The target is the HP (headpiece) domain of human dematin.

Target sequence: VLEQKIYPYEMLVVTNKGRTKLPPGVDRMRLERHLSAEDFSRVFAMSPEEFGKLALWKRNELKKKASLF

Starting antibody Fv, numbered sequentially along each chain: VH: EVQLVESGGGLVQPGGSLRLSCAASGFTFRGFQMNWVRQAPGKGLEWVGEIDPDSDDPTTHYAESVKGRFTISRDDSKNSLYLQMNSLKTEDTAVYYCARRPYVSDDSGSYYYKEDPWGQGTTVTVSS VL: DIVMTQTPLSLSVTPGQPASISCKSSQSLVSEFYGTRLNWVLQKPGQSPQRLIYEATKRDSGVPDRFSGSGSGTDFTLKISRVEAEDVGVYYCMQLYELSTFGQGTKLEIK

The predicted pose of the binder on its target:
Amino acid sequence: VLEQKIYPYEMLVVTNKGRTKLPPGVDRMRLERHLSAEDFSRVFAMSPEEFGKLALWKRNELKKKASLF
Amino acid sequence: EVQLVESGGGLVQPGGSLRLSCAASGFTFRGFQMNWVRQAPGKGLEWVGEIDPDSDDPTTHYAESVKGRFTISRDDSKNSLYLQMNSLKTEDTAVYYCARRPYVSDDSGSYYYKEDPWGQGTTVTVSS
Amino acid sequence: DIVMTQTPLSLSVTPGQPASISCKSSQSLVSEFYGTRLNWVLQKPGQSPQRLIYEATKRDSGVPDRFSGSGSGTDFTLKISRVEAEDVGVYYCMQLYELSTFGQGTKLEIK
């Protein structure tokens, strides 16, 4: 299990296909796991538990709308 | 050519365990969400569960009928998908198929849907 | 859970005649970025299932143009304009919006 580093939302935003420089130690496929609980709730309007119950396409859609995909 | 080949089916008693395997070839296995679908004799298709691509701790989801009893895993180094079935019941008797799900990559979603191959199936019979 | 209801459950068709299969979902299957989360799947006798239509209306590679899918957010139709002997099998609609569920299946036979 990898230790998860937390970054402000603005540091995790991708504006194009992977050309954005991301902070060290982030999982590009799981950027949302690097959000604080506060930022997660603000960005997605749901808990991480609720988010994890969603289908992959829906999680990706929500992340795409938040510029985290 | 994209191929999925299931194996590991057989006859088992209620309460027993069985592990199914699905060998994948012809595509970049680690990039795709995978799932299991089953079909009881004379019945329709039933989704069993799914596992996310390319992750140390991939998210899994299960149909309520199997939750707590079945575990999906993957080994990307072996291009293989697994279904561990515990506490088997007679209603788990079915042909089990593995299937690849389309996945939109994180680098723009320029790919939305691909061929959705199914394996040939492996038969599990749970009987006294 | 999203319930998928297919009608009819069985269909017997003279070769060359049209066939139509209805599928209704208990909630909308529309997505913002990934199309309508509805596939049509055919299982021919003795074979594994195969996808025919994705995103409700798009034919998979190699699927004849006599197959067409249509529909709105909850009401979907698969049509075969001229049924051929090779079309026999069981047709399923499959939602991919909330995990996955299948309709009950529609068995197509030639009379």
């Amino acid at each position: 299990v990898l230790e998860q580093k937390i970054y402000p939302y603005e540091m995790l935003v991708v504006t194009n296909k992977g050309r954005t420089k991301l902070p060290p130690g982030v999982d590009r496929m799981r950027l949302e796991r690097h959000l604080s609980a506060e930022d997660f709730s603000r960005v997605f309007a749901m808990s991480p538990e609720e988010f994890g119950k969603l289908a992959l396409w829906k999680r990706n859609e929500l992340k795409k709308k938040a510029s985290l995909f | 050519e994209v191929q999925l080949v299931e194996s590991g089916g057989g006859l088992v008693q209620p309460g027993g365990s069985l592990r199914l395997s699905c060998a994948a070839s012809g595509f970049t296995f680690r990039g795709f969400q995978m799932n299991w679908v089953r079909q009881a004799p004379g019945k329709g298709l039933e989704w069993v569960g799914e596992i996310d691509p390319d992750s140390d701790d991939p998210t899994t989801h299960y149909a309520e009928s199997v939750k707590g009893r079945f575990t999906i895993s993957r080994d990307d180094s072996k291009n293989s998908l697994y279904l561990q079935m515990n506490s088997l019941k007679t209603e788990d008797t079915a042909v089990y198929y593995c299937a690849r799900r389309p996945y939109v990559s994180d680098d723009s979603g320029s790919y939305y849907y691909k061929e959705d191959p199914w394996g040939q199936g492996t038969t599990v019979t749970v009987s006294s | 859970d999203i319930v998928m209801t297919q009608t009819p459950l069985s269909l017997s068709v003279t070769p060359g005649q049209p066939a139509s299969i209805s599928c209704k979902s208990s909630q909308s299957l529309v997505s913002e970025f990934y199309g309508t989360r509805l596939n049509w799947v055919l299982q021919k006798p003795g074979q594994s299932p195969q996808r025919l239509i994705y995103e409700a209306t798009k034919r998979d590679s190699g699927v004849p143009d006599r197959f067409s899918g249509s529909g709105s957010g909850t009401d979907f139709t698969l049509k075969i304009s001229r049924v051929e002997a090779e079309d026999v099998g069981v047709y399923y609609c499959m939602q991919l919006y909330e995990l996955s569920t299948f309709g009950q299946g529609t068995k197509l036979e030639i009379k």

All structures and binding effects described here are computed rather than measured.

What does light-chain S31N/R37Y do to the starting design?

The variant is predicted to bind far worse, and the starting design remains the current lead. Both original CDR-L1 residues rest against target W57, whereas the mutated antibody cannot be placed reliably on the target. The new side chains may fit poorly around that tryptophan, but their separate effects are unknown.

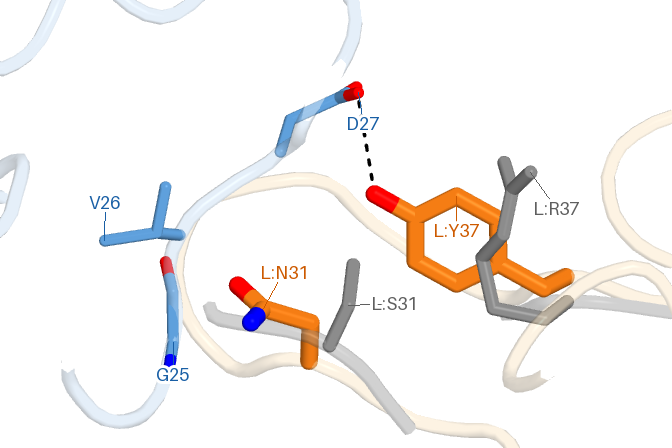
Light-chain S31N/R37Y with the old binder laid onto the new pose, showing old side chains in gray, new ones in orange and target G25, V26 and D27 in blue. Only one of the repeated predictions is pictured each time, with dashes for its possible hydrogen bonds; the description keeps to bonds found in a majority of the models.

How does light-chain Y34E fare?

Predicted binding is about the same, and the mutation is not kept. The CDR-L1 tyrosine lies against target W57, N60 and E61. Glutamate retains only the W57 packing but adds a salt bridge to target K64, so the new charge pair may roughly make up for the lost ring.

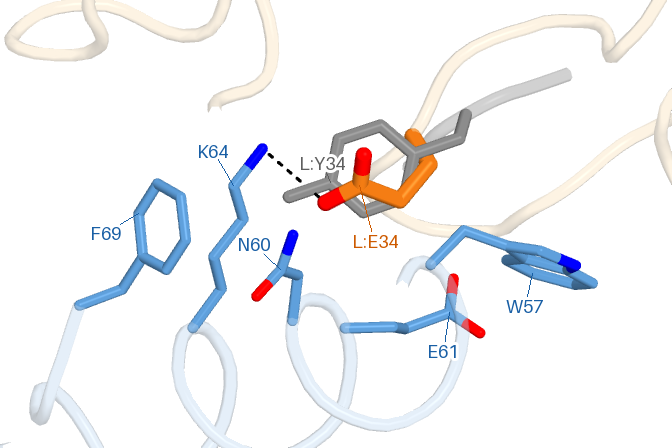
Light-chain Y34E with target W57, N60, E61 and K64.

What happens when heavy-chain S55P joins light-chain S31W/E32Y?

The predicted effect is negative, and the current lead stands. Originally, heavy-chain S55 in CDR-H2 grazes target R30, light-chain S31 meets target W57, and light-chain E32 makes a backbone hydrogen bond with target E61 and a salt bridge with K65. Tyrosine cannot preserve that charge pair, but the variant has no dependable pose to show which mutation is responsible.

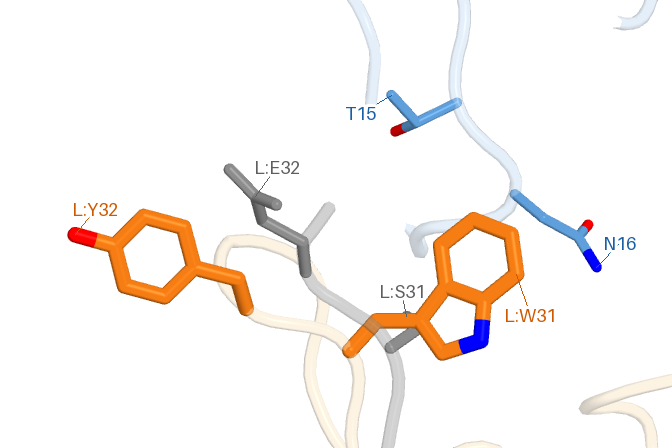
Light-chain S31W/E32Y with target T15 and N16, the old binder overlaid on the new pose.

What about heavy-chain D52E/T59Y/S105V?

The predicted effect is roughly neutral, so the variant is set aside. In CDR-H2, E52 preserves the aspartate's salt bridge to target R59 and also reaches L56, while Y59 turns faint contact with target G52 and R59 into packing. In CDR-H3, V105 settles against target M29 and F69. Heavy-chain Q33, however, loses its packing against target L56, so gains and losses may cancel.

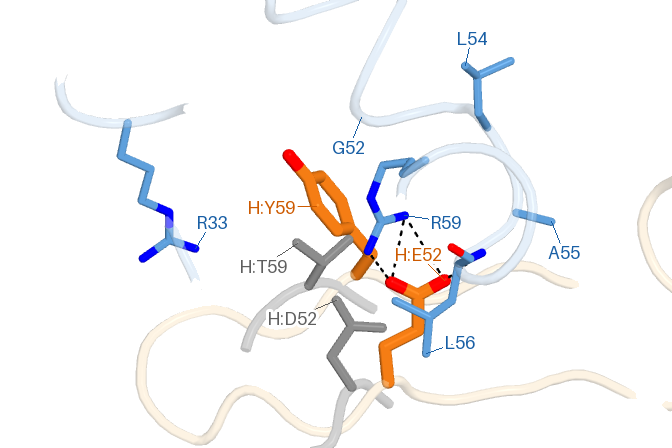
Heavy-chain D52E/T59Y with target R33, G52, L56 and R59.

How does heavy-chain T59Y/V104L compare?

It is predicted to bind far better and becomes the current lead. Where threonine only skims the target, Y59 presses against target R33, G52 and R59. In CDR-H3, V104 hardly reaches target N60, whereas leucine sits against target L56 and W57. Both larger side chains plausibly fill space at the interface, although this variant cannot divide the credit between them.

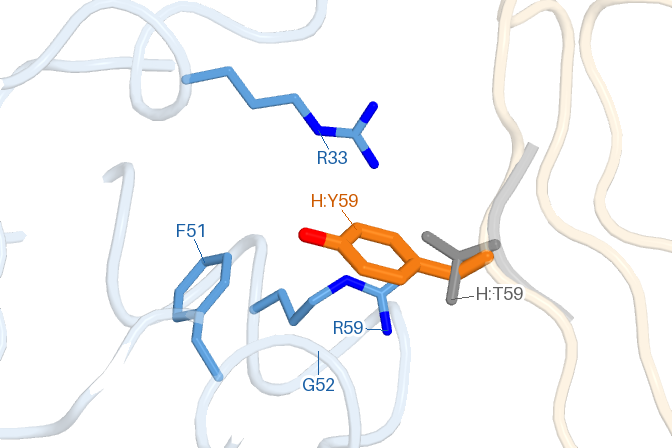
Heavy-chain T59Y with target R33, F51, G52 and R59.

What comes of heavy-chain P53V/Y59W?

This is a far poorer predicted binder and is dropped. In the current lead, P53 contacts target L56 and Y59 covers target R33, G52 and R59; the variant yields no trustworthy binding geometry. Removing the rigid proline could reshape CDR-H2, or tryptophan could be too bulky, but neither explanation is isolated.

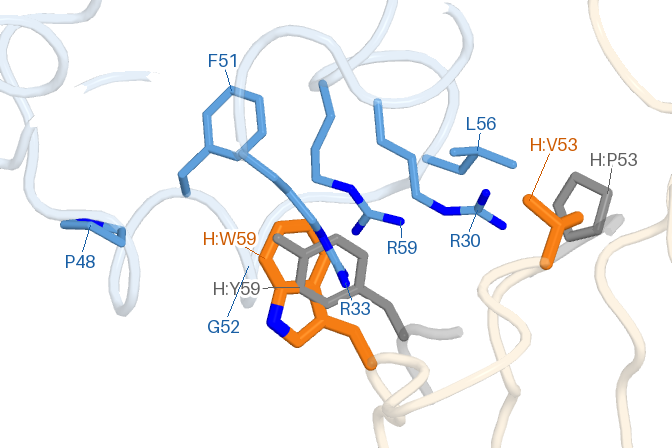
Heavy-chain P53V/Y59W with target R30, R33, G52, L56 and R59.

What is the effect of heavy-chain G31K/S105G with light-chain E98D?

The combination is predicted to boost binding slightly, and all three mutations enter the current lead. Heavy-chain position 31 in CDR-H1 makes no lasting contact before or after, and G105, like the serine, only brushes target F69. Light-chain D98 in CDR-L3 gains marginal contact with target A55 and K58. These contacts do not clearly explain the gain.

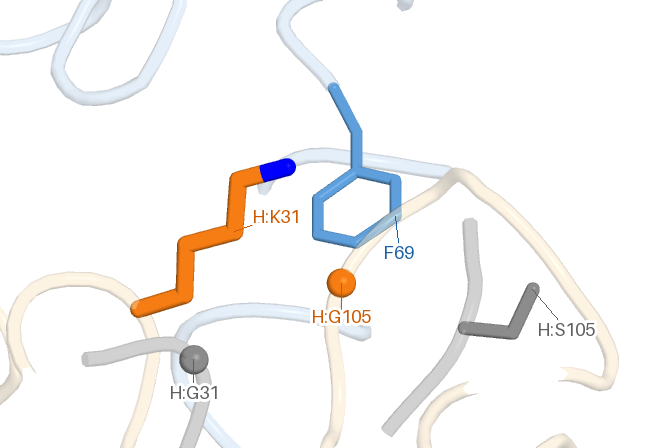
Heavy-chain G31K/S105G with target F69.

How does heavy-chain L104I turn out?

It is predicted to diminish binding, so leucine stays. Leucine nestles against target L56 and W57 and has a backbone hydrogen bond with N60; isoleucine keeps only the W57 contact. The two are equal in size and both hydrophobic, so shape probably matters: isoleucine, like the original valine, branches next to the backbone and may reach target L56 less easily.

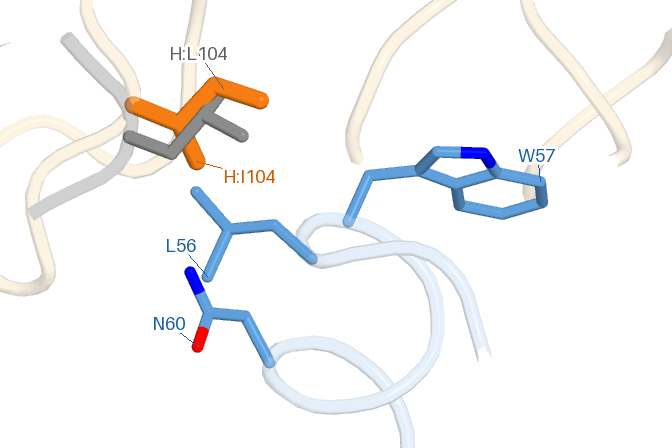
Heavy-chain L104I with target L56, W57 and N60.

And heavy-chain S110Y/D116A?

The variant is predicted to bind worse and is not retained. Neither CDR-H3 position touches the target consistently, before or after mutation. Yet heavy-chain P53 and L104 both lose their packing against target L56, which suggests an indirect effect on loop shape that new hydrogen bonds elsewhere do not offset.

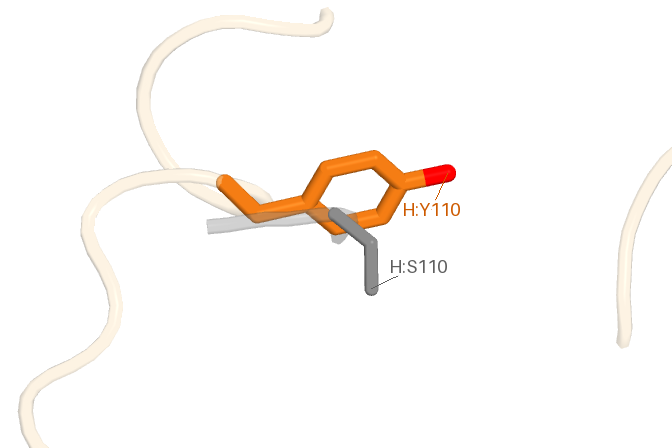
Heavy-chain S110Y, with no target residue near enough to be drawn.

What does heavy-chain D57E do alongside light-chain S31F/R37N?

Together they make a poorer predicted binder, leaving the current lead in place. Heavy-chain E57 in CDR-H2 keeps the aspartate's contacts with target V1 and R33. Both light-chain positions still meet target W57, and the phenylalanine also reaches K58 and E61. Once again heavy-chain P53 and L104 no longer sit against target L56, a possible cause of the decline.

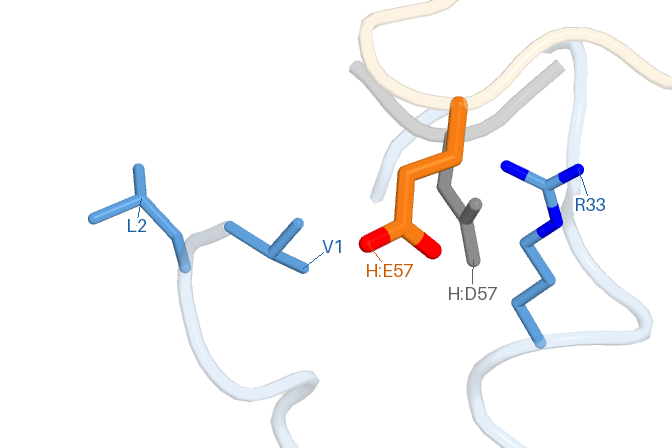
Heavy-chain D57E with target V1, L2 and R33.

How about heavy-chain Y59N with light-chain D98Q?

Predicted binding hardly changes, and neither mutation is carried forward. Asparagine maintains the packing against target G52 and R59 and adds a hydrogen bond to the G52 backbone. Glutamine replaces the aspartate's glancing contacts with hydrogen bonds to the backbone of target K53 and A55. These polar interactions may compensate for the missing ring.

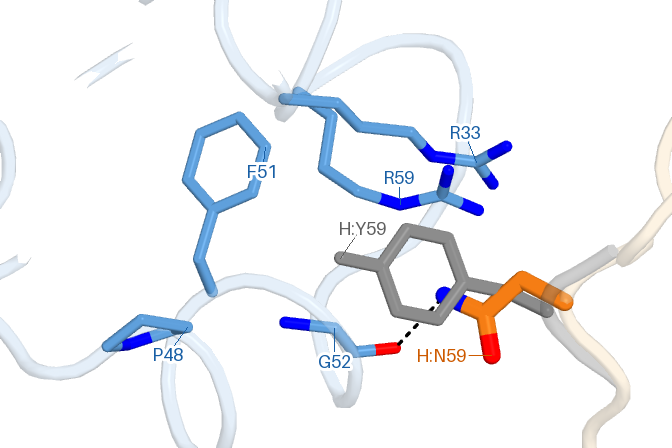
Heavy-chain Y59N with target R33, G52 and R59.

What follows from light-chain F33W?

It is an about equally good predicted binder, and phenylalanine remains. Either ring at this CDR-L1 position lies against target E61 and K64, with the backbone hydrogen bond to E61 intact. Tryptophan gives up the packing against target K65, so its extra bulk seems to offer no advantage.

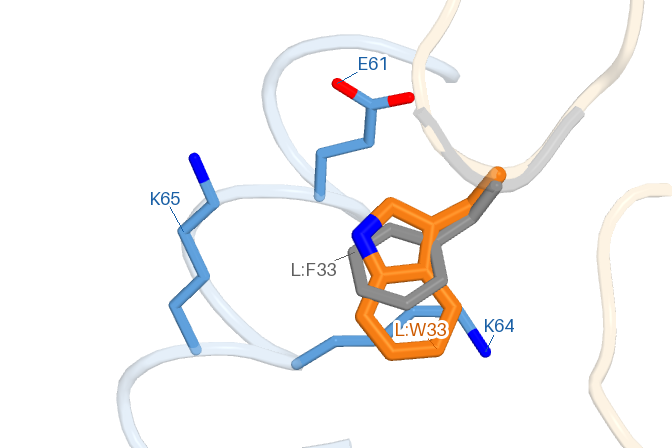
Light-chain F33W with target E61, K64 and K65.

What does heavy-chain Q33E do?

This variant is predicted to bind better and takes over as the current lead. Glutamine and glutamate both rest against target L56 from CDR-H1, and no new salt bridge appears, so the contacts do not explain the gain. One possibility is that a negative charge suits this lysine- and arginine-rich surface at longer range.

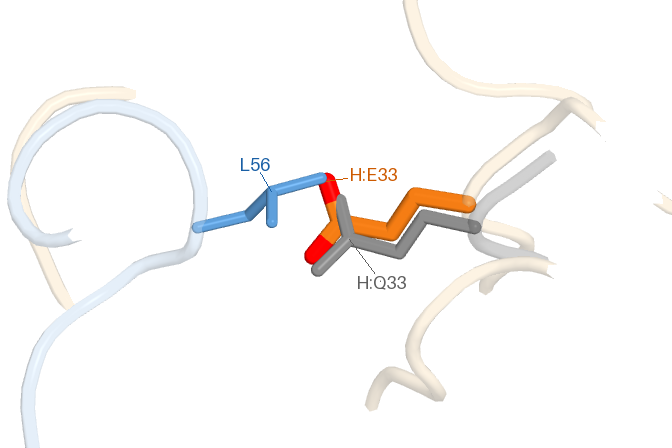
Heavy-chain Q33E with target L56.

What happens with heavy-chain Y59T, which restores the starting residue?

The predicted effect is strongly negative, so tyrosine is retained. Threonine still meets target R59 but loses the packing against G52, even as heavy-chain D54 gains a salt bridge to target R30. This single mutation isolates the value of Y59 in the current lead. Contact with target G52 may be the reason, since asparagine preserves it in the earlier neutral variant.

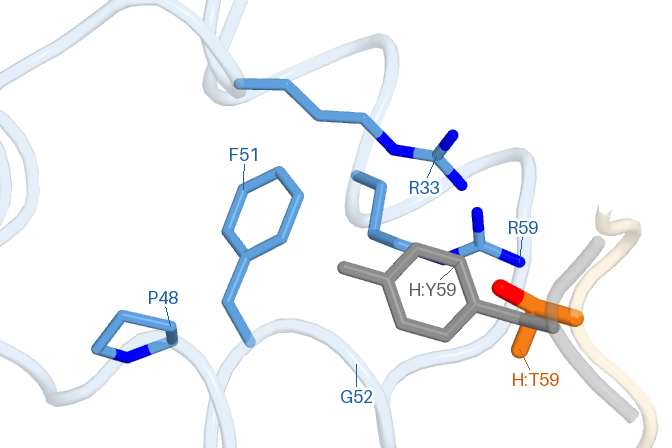
Heavy-chain Y59T with target R33, G52 and R59.

How does heavy-chain D52W fare with light-chain F33K?

The pair is predicted to diminish binding sharply and is discarded. Tryptophan removes the charge that pairs with target R59, while lysine replaces a ring lying beside target E61, K64 and K65 with a positive charge. Either could be disruptive, and no reliable pose emerges to distinguish them.

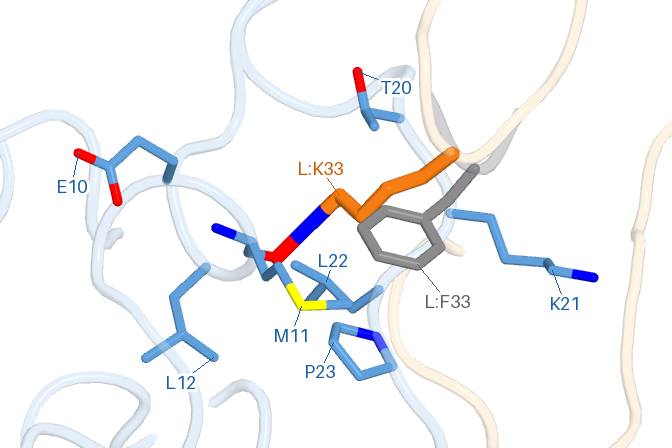
Light-chain F33K with target E10, M11, K21 and L22, the old binder overlaid on the new pose.

What is the result of heavy-chain D106G?

It is predicted to bind slightly worse, so aspartate stays. The CDR-H3 aspartate leans on target F69; glycine loses this contact and forms a backbone hydrogen bond with target K64 instead. Reduced packing or a more flexible loop could account for the small cost.

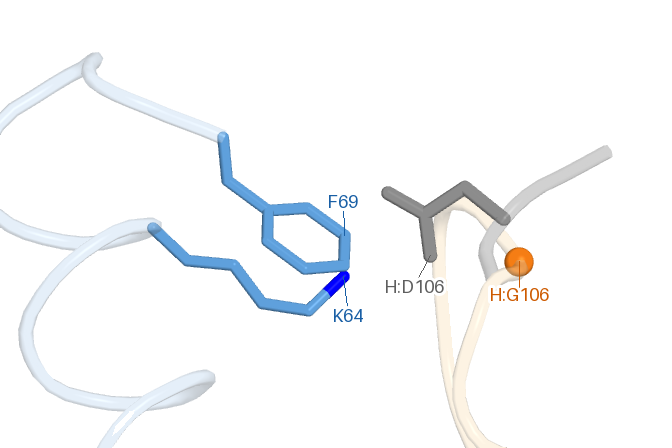
Heavy-chain D106G with target K64 and F69.

What about light-chain F33K/Y97F/D98W?

The variant is a much poorer predicted binder and is not adopted. K33 loses the phenylalanine's contacts and puts a positive charge near target K64, while light-chain E32 loses its bonds to target E61 and K65. In CDR-L3, F97 keeps the tyrosine's contacts with target W57 but not K58, and W98 reaches target L54. Repulsion is a plausible cause, though F33K is never tested alone.

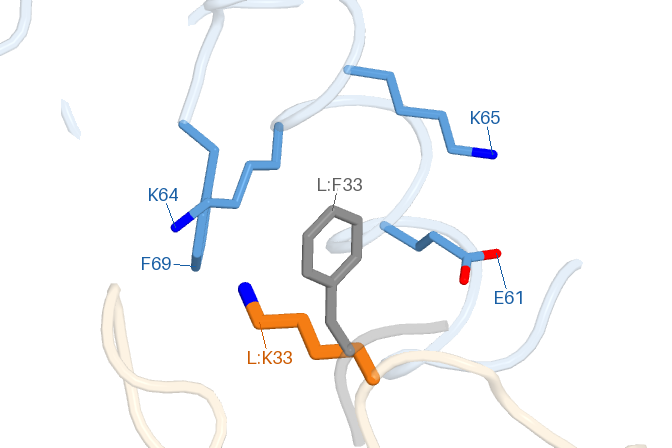
Light-chain F33K with target E61, K64, K65 and F69.

Which design comes out best overall?

It carries heavy-chain G31K/Q33E/T59Y/V104L/S105G and light-chain E98D. It is predicted to bind far better than the starting design, with moderate confidence in the modelled interface.

Final sequence: VH: EVQLVESGGGLVQPGGSLRLSCAASGFTFRKFEMNWVRQAPGKGLEWVGEIDPDSDDPYTHYAESVKGRFTISRDDSKNSLYLQMNSLKTEDTAVYYCARRPYLGDDSGSYYYKEDPWGQGTTVTVSS VL: DIVMTQTPLSLSVTPGQPASISCKSSQSLVSEFYGTRLNWVLQKPGQSPQRLIYEATKRDSGVPDRFSGSGSGTDFTLKISRVEAEDVGVYYCMQLYDLSTFGQGTKLEIK

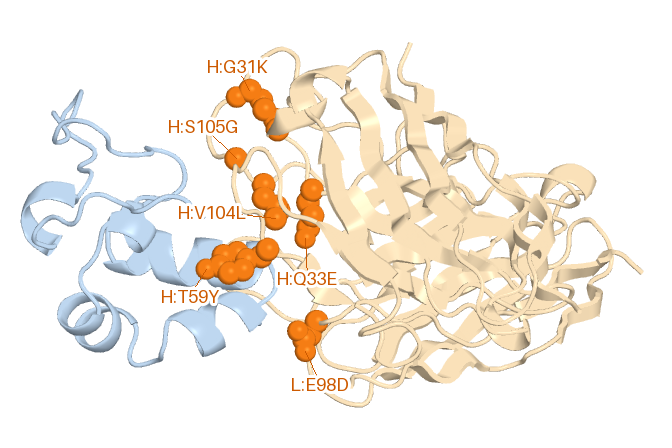
The whole final complex, with the target in pale blue, the binder in pale orange and side chains that differ from the start as orange spheres.

What does this target want from a binder?

The predictions favor close packing around target L56 and W57. Heavy-chain L104 spans both and is preferred over isoleucine. Heavy-chain P53 and E33 also meet L56, with glutamate favored over glutamine, while light-chain S31, Y34, R37 and Y97 surround W57.

Beside that patch, they favor a side chain at heavy-chain 59 that covers target G52 and R59: tyrosine, or possibly asparagine when paired with light-chain D98Q. Acidic residues at heavy-chain 52 and light-chain 32 pair with target R59 and K65, respectively. An aromatic ring suits light-chain 33, and heavy-chain D106 contributes modestly beside target F69.

The predictions argue against threonine at heavy-chain 59 and, less certainly because the mutations come in combinations, against lysine at light-chain 33, bulky rings at light-chain 31 and tryptophan at heavy-chain 52 or 59. Added contacts alone do not ensure better predicted binding, particularly when packing around target L56 is lost.